# A β-strand minibinder on a glutathione S-transferase

The starting design was a 65-residue minibinder of six strands joined by loops, lying across helices and a strand edge of its target, a glutathione S-transferase from Eucarida (annotated as the C-terminal domain).

Target sequence: MNKEQLKPEFVAINPQHTVPTLVDGDLVLWESRAICTYLATQYGKDDTLYPKEPKARAKVDALLHFDIGTLATRWNQVWHPVKLGELSKPSQASVDKLHEAFGWLNEFMKHGKKFAAGTDHLTVADHVLVANISSYQAAGFIFQDYPNILTWFNSCKESMDGYEELNGEGASQFGEYVKSKIADNKE

Starting design: MRRRLRREGGYLNLIDEDDPDDPDLTVAVPADDGWIPLPIRRPRGRVRLFQRDPDDPDEIVEVTL

Here is the predicted structure of the unmutated complex.
Amino acid sequence: MNKEQLKPEFVAINPQHTVPTLVDGDLVLWESRAICTYLATQYGKDDTLYPKEPKARAKVDALLHFDIGTLATRWNQVWHPVKLGELSKPSQASVDKLHEAFGWLNEFMKHGKKFAAGTDHLTVADHVLVANISSYQAAGFIFQDYPNILTWFNSCKESMDGYEELNGEGASQFGEYVKSKIADNKE
Amino acid sequence: MRRRLRREGGYLNLIDEDDPDDPDLTVAVPADDGWIPLPIRRPRGRVRLFQRDPDDPDEIVEVTL
């Protein structure tokens, strides 16, 4: 936690003092995935990013909860001990748990549609998941055992305008940081 | 369609030059270890987003959308 997040003026806006934090008039909101659904609803061109139809929305919501509650949580169990210097490399147990989550995500994508929530158009679930999957791949995880993830990932890269500049370059930089941290810890 | 990246504060946008009065915007919403690019209509200065400075990750900056 840096000094800027602890300043009284920021804590007054968000008592959890996390980023991202959004303010839109009288709305103060944090949690990146909640910010994404809000922005898609209020400022989307139409409802394709976050469908209004309840069953379609439920599928998107389930993936967003999986992304934070399972996928990102297990990634943090792999990466945080290494980032903090507590381990020289990820434990095999944490890596195995993350691969179990990849297996579930791969299974979720068997529906035969182009994108994660079973649609032929991008939703917020795709945007959130692709940010995570690209980072994990850049960090050295191999997805050859998850062909549905790979097919979906390629569909995302083809469909998202500015993918490399807005996502791919950042993921590559993150992957290099992870590799350098592991190298430093071996000393 | 003609598109151009434009940096606004610590933030990159894709601008549709074919509709400059109501340009499409791709907002990079910060996430744990990266960014979530999200294509939306431009909020016209209504939205304030607090994020880490991409040039100095120890700093927090405010971007107006």

The binder's fourth strand laid Ile36, Leu38 and Ile40 against target Cys36, Leu39, Tyr43, His127 and Val128. Its fifth strand paired with the backbone of target Thr21 and Val23. The first three strands reached target Asp161, Glu165 and Leu166, while residues 58 to 60 met the target's N-terminal region.

All structures and binding effects described here were predicted by computation, and none was measured. Each mutant was built on and compared with the current lead, the best design up to that point. Residues belong to the binder unless marked as the target's.

## The central strands

Leu14→Phe, in the second strand, left predicted affinity about the same. Leucine had rested against target Asp161 and Leu166, whereas phenylalanine kept only the first of these contacts. The larger ring apparently found no extra surface to cover, and it was not retained.

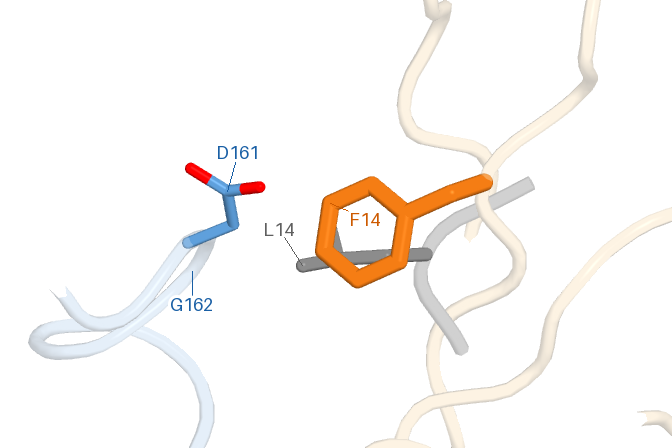
Leu14→Phe near target Asp161 and Gly162, with the old binder laid onto the new pose, the old side chain gray, the new one orange and target residues blue. In every panel, a dashed line is a polar contact in that particular model; the text follows the consensus of the predictions, so the two can differ.

Ile36→Val + Pro37→Lys + Leu38→Arg gave far lower predicted affinity and was discarded. The original fourth-strand residues had covered a largely nonpolar patch including target Cys36, Leu39, Val128 and Leu166, and the Pro37 backbone had hydrogen-bonded to target His127. The mutant could not be placed reliably. Two long, charged side chains probably suited this patch poorly, although the three effects were not separated.

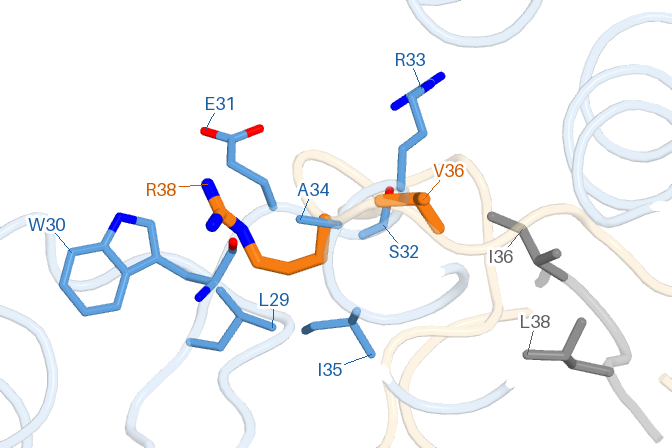
Leu38→Arg and Ile36→Val near target Ser32, Arg33 and Ile35, with the mutant laid onto the earlier design's pose.

## The paired strand and neighboring loops

With Phe50→Ile, predicted affinity was higher, and this mutant became the current lead. Like phenylalanine, isoleucine lay against target Phe10, Ile13 and Thr21 and kept the backbone pairing with the threonine. Elsewhere, Asp32 gained a salt bridge to target Arg33, though it also neared target Asp67, and Ala28 reached target Leu166 as a few other contacts lapsed. The local contacts did not explain the gain, but a β-branched residue may have suited the paired strand.

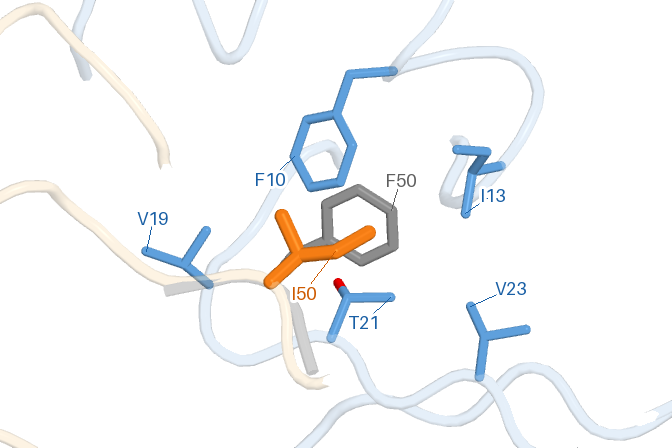
Phe50→Ile among target Phe10, Ile13, Val19, Thr21 and Val23.

Ile60→Trp, in the sixth strand, lowered predicted affinity. Isoleucine had touched target Glu4 and Phe10, while tryptophan met target Lys7 and Phe10. Ile50 also lost target Ile13, and Pro57 lost a backbone hydrogen bond to target Asn2. The bulky indole seemed to displace its neighbors, and Ile60 stayed.

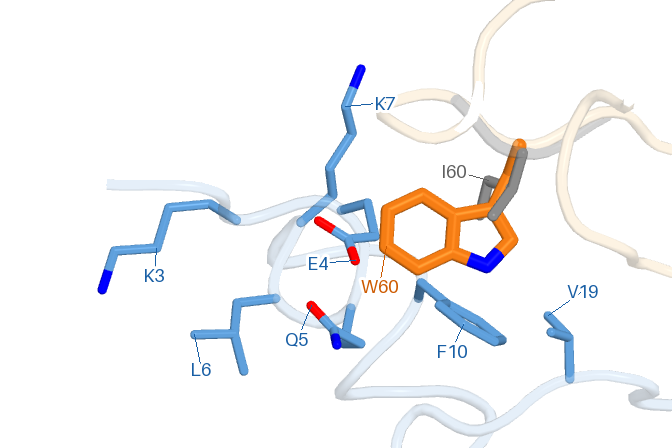
Ile60→Trp beside target Glu4, Gln5, Lys7 and Phe10.

The loop substitutions Asp32→Ala + Val47→Ala + Asp58→Glu brought lower predicted affinity and were dropped. Ala32 gave up the salt bridge to target Arg33 and a hydrogen bond to target Asn132. Ala47 still reached target Asp24 but no longer target Leu22 or Tyr43, and position 58 remained peripheral. Either truncation could have accounted for the loss.

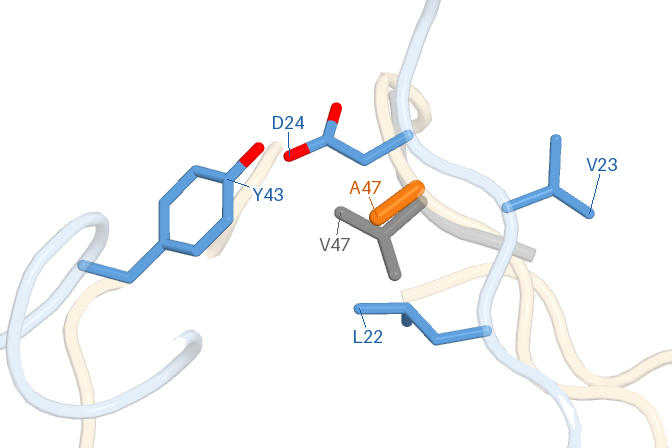
Val47→Ala beside target Leu22, Val23, Asp24 and Tyr43.

## The third strand

Val29→Lys made predicted affinity far lower and was rejected. Valine had sat against target Cys36, but lysine only brushed target Pro20, Ser32 and Ala131. The binder shifted, and the Asp32 salt bridge broke. A long cation was probably hard to accommodate where a compact nonpolar group had fitted.

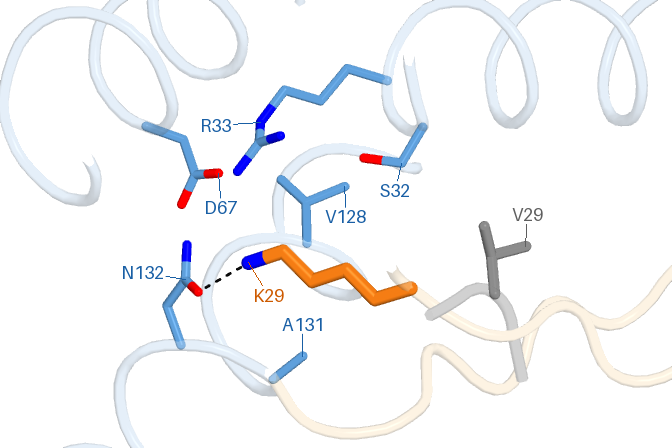
Val29→Lys near target Ser32, Arg33 and Ala131, with the old binder laid onto the new pose.

Predicted affinity was essentially unchanged by Ala28→Leu. Alanine had packed against target Leu166, which the larger leucine merely grazed, while Val29 and Pro30 gained contacts around target Ser32. These changes may have offset each other, and alanine was kept.

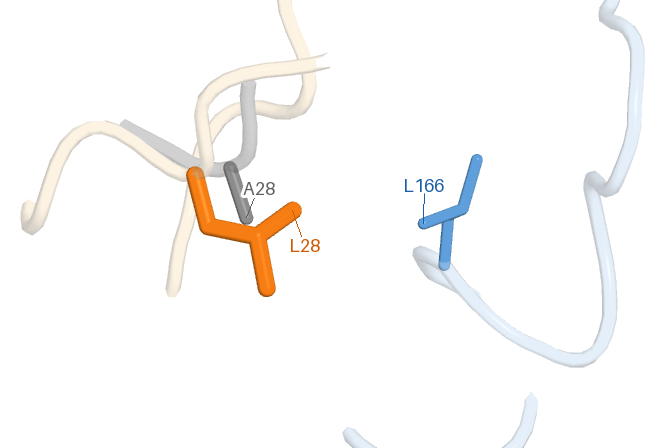
Ala28→Leu next to target Leu166.

For Asp24→Val + Val27→Pro, predicted affinity was lower. Val24 still touched target Lys45 but could not form the aspartate's salt bridge, and Pro27 lost a faint contact with target Leu39. Proline also removes a backbone NH that a strand may need, so either substitution could have been responsible. Neither was adopted.

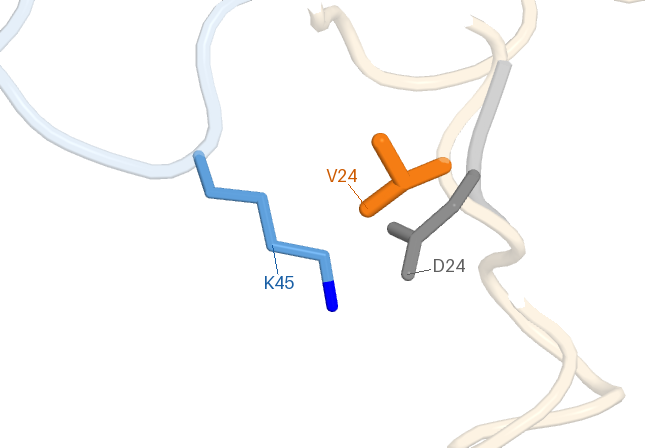
Asp24→Val next to target Lys45.

## Loops at the rim

The Arg46→Tyr mutant had lower predicted affinity and was set aside. Both side chains only skimmed target Val23, Asp24 and Gly25, and tyrosine lost a glancing contact with target Tyr43. Such light contacts did not explain the result.

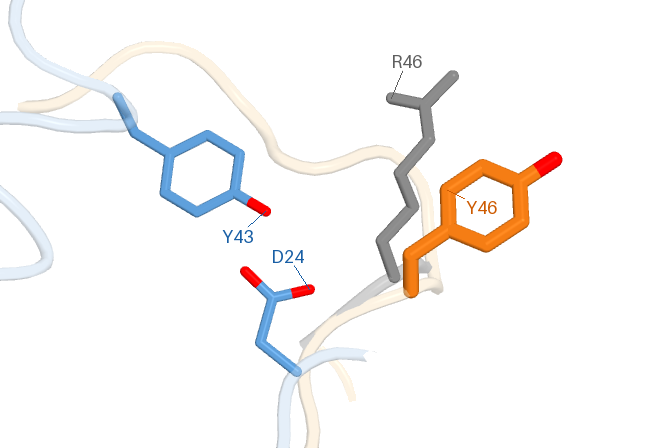
Arg46→Tyr near target Asp24 and Tyr43.

Asp58→Asn made no appreciable difference to predicted affinity and was not carried forward. Acid and amide alike lay at the fringe of target Asn2 and Glu4, suggesting that this charge mattered little.

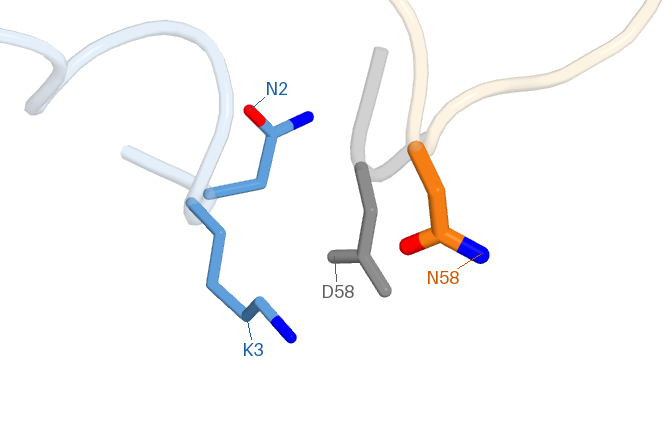
Asp58→Asn near target Asn2 and Lys3.

## Strands against the target's helices

Asn13→Ile + Pro30→Leu raised predicted affinity, and both entered the current lead. Position 13 remained in marginal contact with target Leu166, and Leu30 touched target Pro20 less than proline had. Their neighbors, however, gained packing, Leu14 with target Leu166 and Val29 with target Pro20. Asp32 lost its salt bridge but also moved away from the like charge of target Asp67. The new residues may have helped the strands settle, though neither was tested alone.

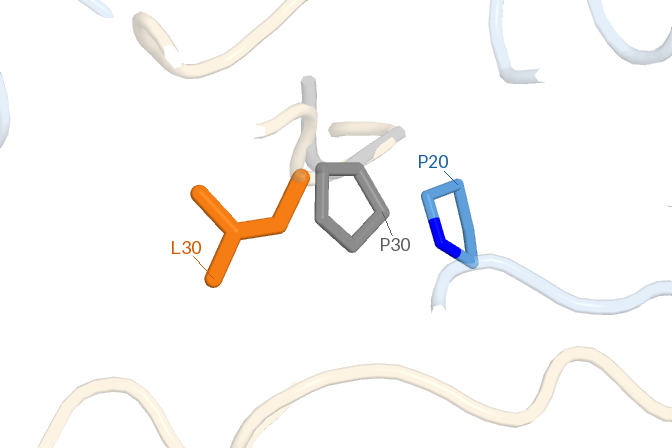
Pro30→Leu next to target Pro20.

Leu12→Pro + Ala31→Leu + Ile36→Val produced higher predicted affinity and became the current lead. Where Ala31 had made only glancing contacts, Leu31 settled against target Ser32, Arg33 and Val128. Pro12 and Val36 kept their predecessors' partners. Arg7 gained a salt bridge to target Glu169, while Leu14 and Ala28 released target Leu166. Better filling at position 31 was a plausible cause, but was not isolated. The tolerance of Val36 here suggested that lysine or arginine had caused the earlier fourth-strand loss.

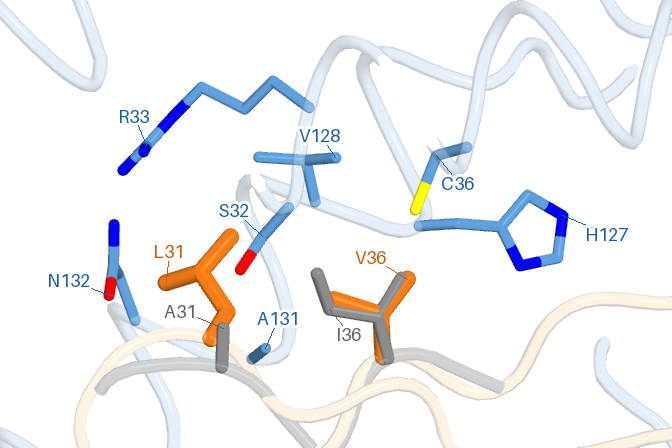
Ile36→Val and Ala31→Leu among target Ser32, Arg33, Cys36, His127 and Val128.

After Leu12's replacement had joined the current lead, Pro12→Ala + Thr26→Lys + Pro57→Phe gave far lower predicted affinity. Ala12 loosened its contact with target Leu166, and Lys26 left that leucine for a salt bridge to target Asp161. Position 57 exchanged a backbone hydrogen bond to target Asn2 for contact with target Phe174, and Asp58 and Glu59 lost contacts with target Glu4, suggesting a rearranged loop. The new interactions apparently did not compensate, and all three substitutions were discarded.

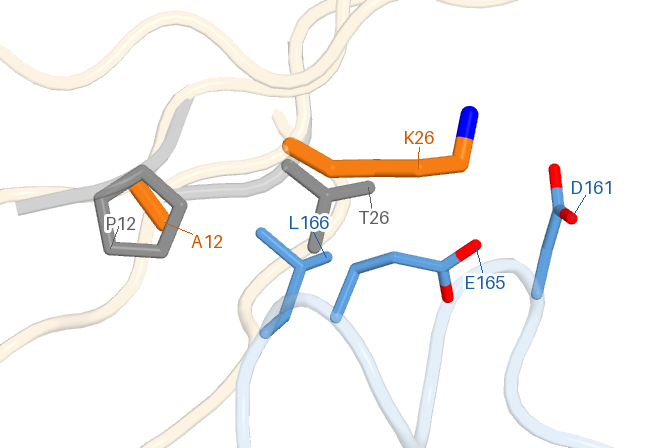
Thr26→Lys and Pro12→Ala near target Asp161, Glu165 and Leu166.

Predicted affinity fell with Pro37→Asn, so the fourth strand kept its proline. The ring had nestled against target Val130, Leu166 and Asn167. Asparagine preserved the backbone hydrogen bond to target His127 and added a bond to the backbone of target Leu166, but packed only against that leucine. The extra hydrogen bond seemed worth less than the ring's fit and rigidity.

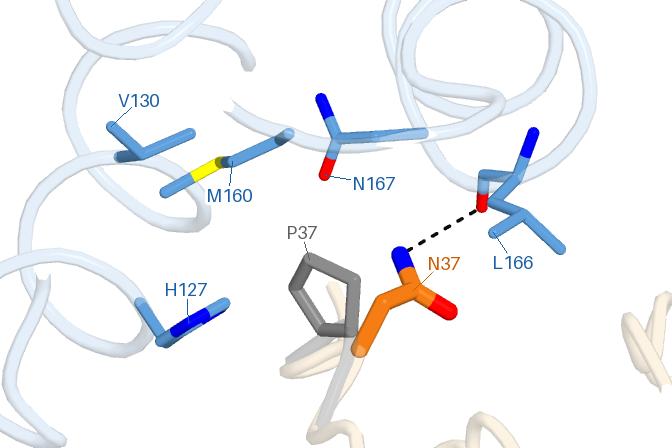
Pro37→Asn among target His127, Val130, Leu166 and Asn167.

## The edges of the interface

The loop substitution Glu59→Arg gave higher predicted affinity and was taken into the current lead. Glutamate had placed a negative charge beside target Glu4, whereas arginine kept the packing and formed a salt bridge. Ile60 also gained a backbone hydrogen bond to target Glu4, and Asp58 came against target Lys3. Turning repulsion into attraction probably drew this segment closer.

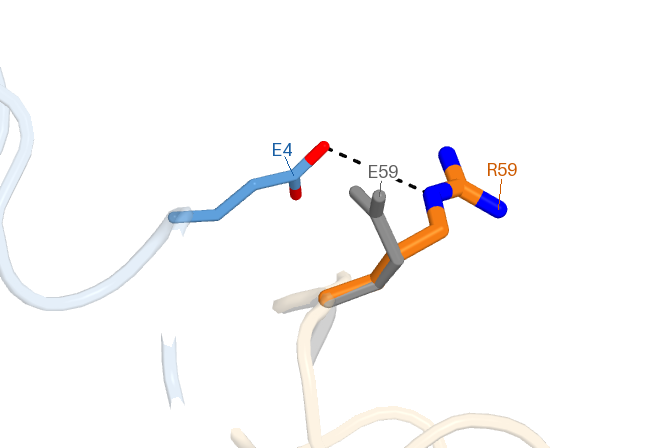
Glu59→Arg next to target Glu4.

With Arg46→Leu, predicted affinity held about level, and arginine remained. Leucine skimmed target Val23, Asp24 and Gly25 as arginine had, while contacts elsewhere were both gained and lost. Because leucine is also uncharged, loss of charge alone was unlikely to explain the earlier result with tyrosine.

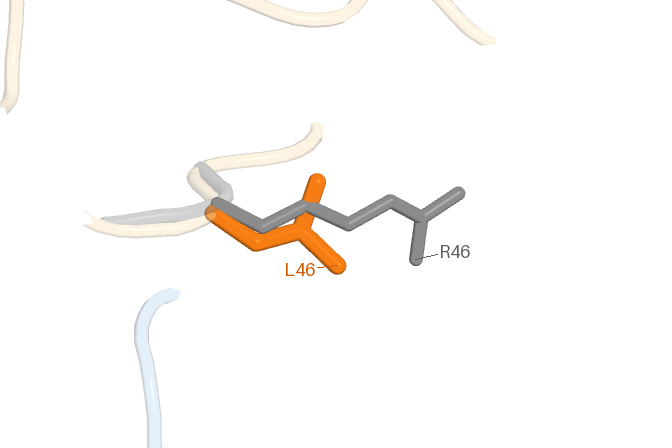
Arg46→Leu, with no target residue close enough to be drawn.

Val27→Thr, in the third strand, led to lower predicted affinity and was not kept. Both residues only grazed target Leu166, and the one contact lost was between Leu65 and target Leu39. The contacts offered no clear explanation, though valine may have supported the binder's own fold better than a polar residue of similar shape.

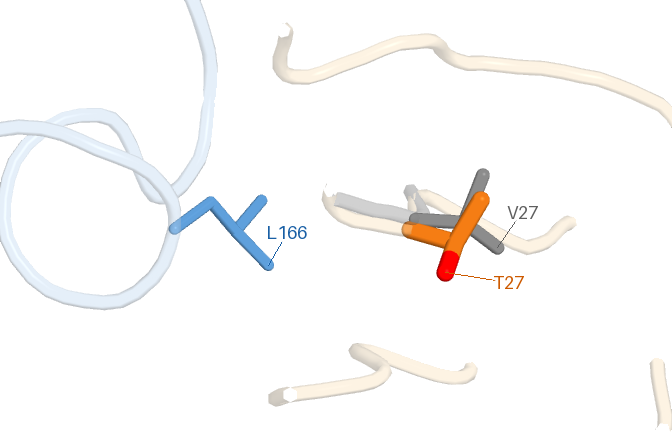
Val27→Thr near target Leu166.

## The interface as a whole

The best design overall was the lead established by Glu59→Arg. It carried Leu12→Pro + Asn13→Ile + Pro30→Leu + Ala31→Leu + Ile36→Val + Phe50→Ile + Glu59→Arg. Its predicted affinity was far higher than that of the starting design, and its interface was modelled with confidence.

Final design: MRRRLRREGGYPILIDEDDPDDPDLTVAVLLDDGWVPLPIRRPRGRVRLIQRDPDDPDRIVEVTL

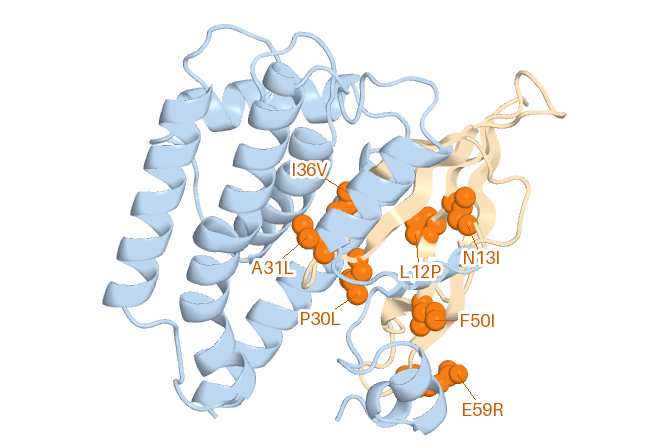
The final complex, with the target pale blue, the binder pale orange and side chains that differ from the start as orange spheres.

The predictions favored a nonpolar center. Compact side chains at 29 and 36 and leucine at 38 surrounded target Cys36, Leu31 reached target Val128, and Pro12, Thr26, Trp35 and Pro37 gathered around target Leu166. Proline was preferred to asparagine at 37. Beside target Phe10, isoleucine was preferred to the aromatic residues compared at 50 and 60, with the fifth strand paired to the target's backbone. Around this center, the favored design presented complementary charges, most clearly arginine at 59 opposite target Glu4, along with Arg7 opposite target Glu169 and Asp32 opposite target Arg33.

Positions 14, 28 and 58 accepted the single substitutions tried without predicted benefit, but light contact did not guarantee tolerance, as tyrosine at 46 and threonine at 27 showed. The predictions also disfavored mutants that trimmed the contacting loops or traded packing for a new polar bond. Above all, they argued against long, charged side chains in the nonpolar center, at 29 and probably at 37 and 38.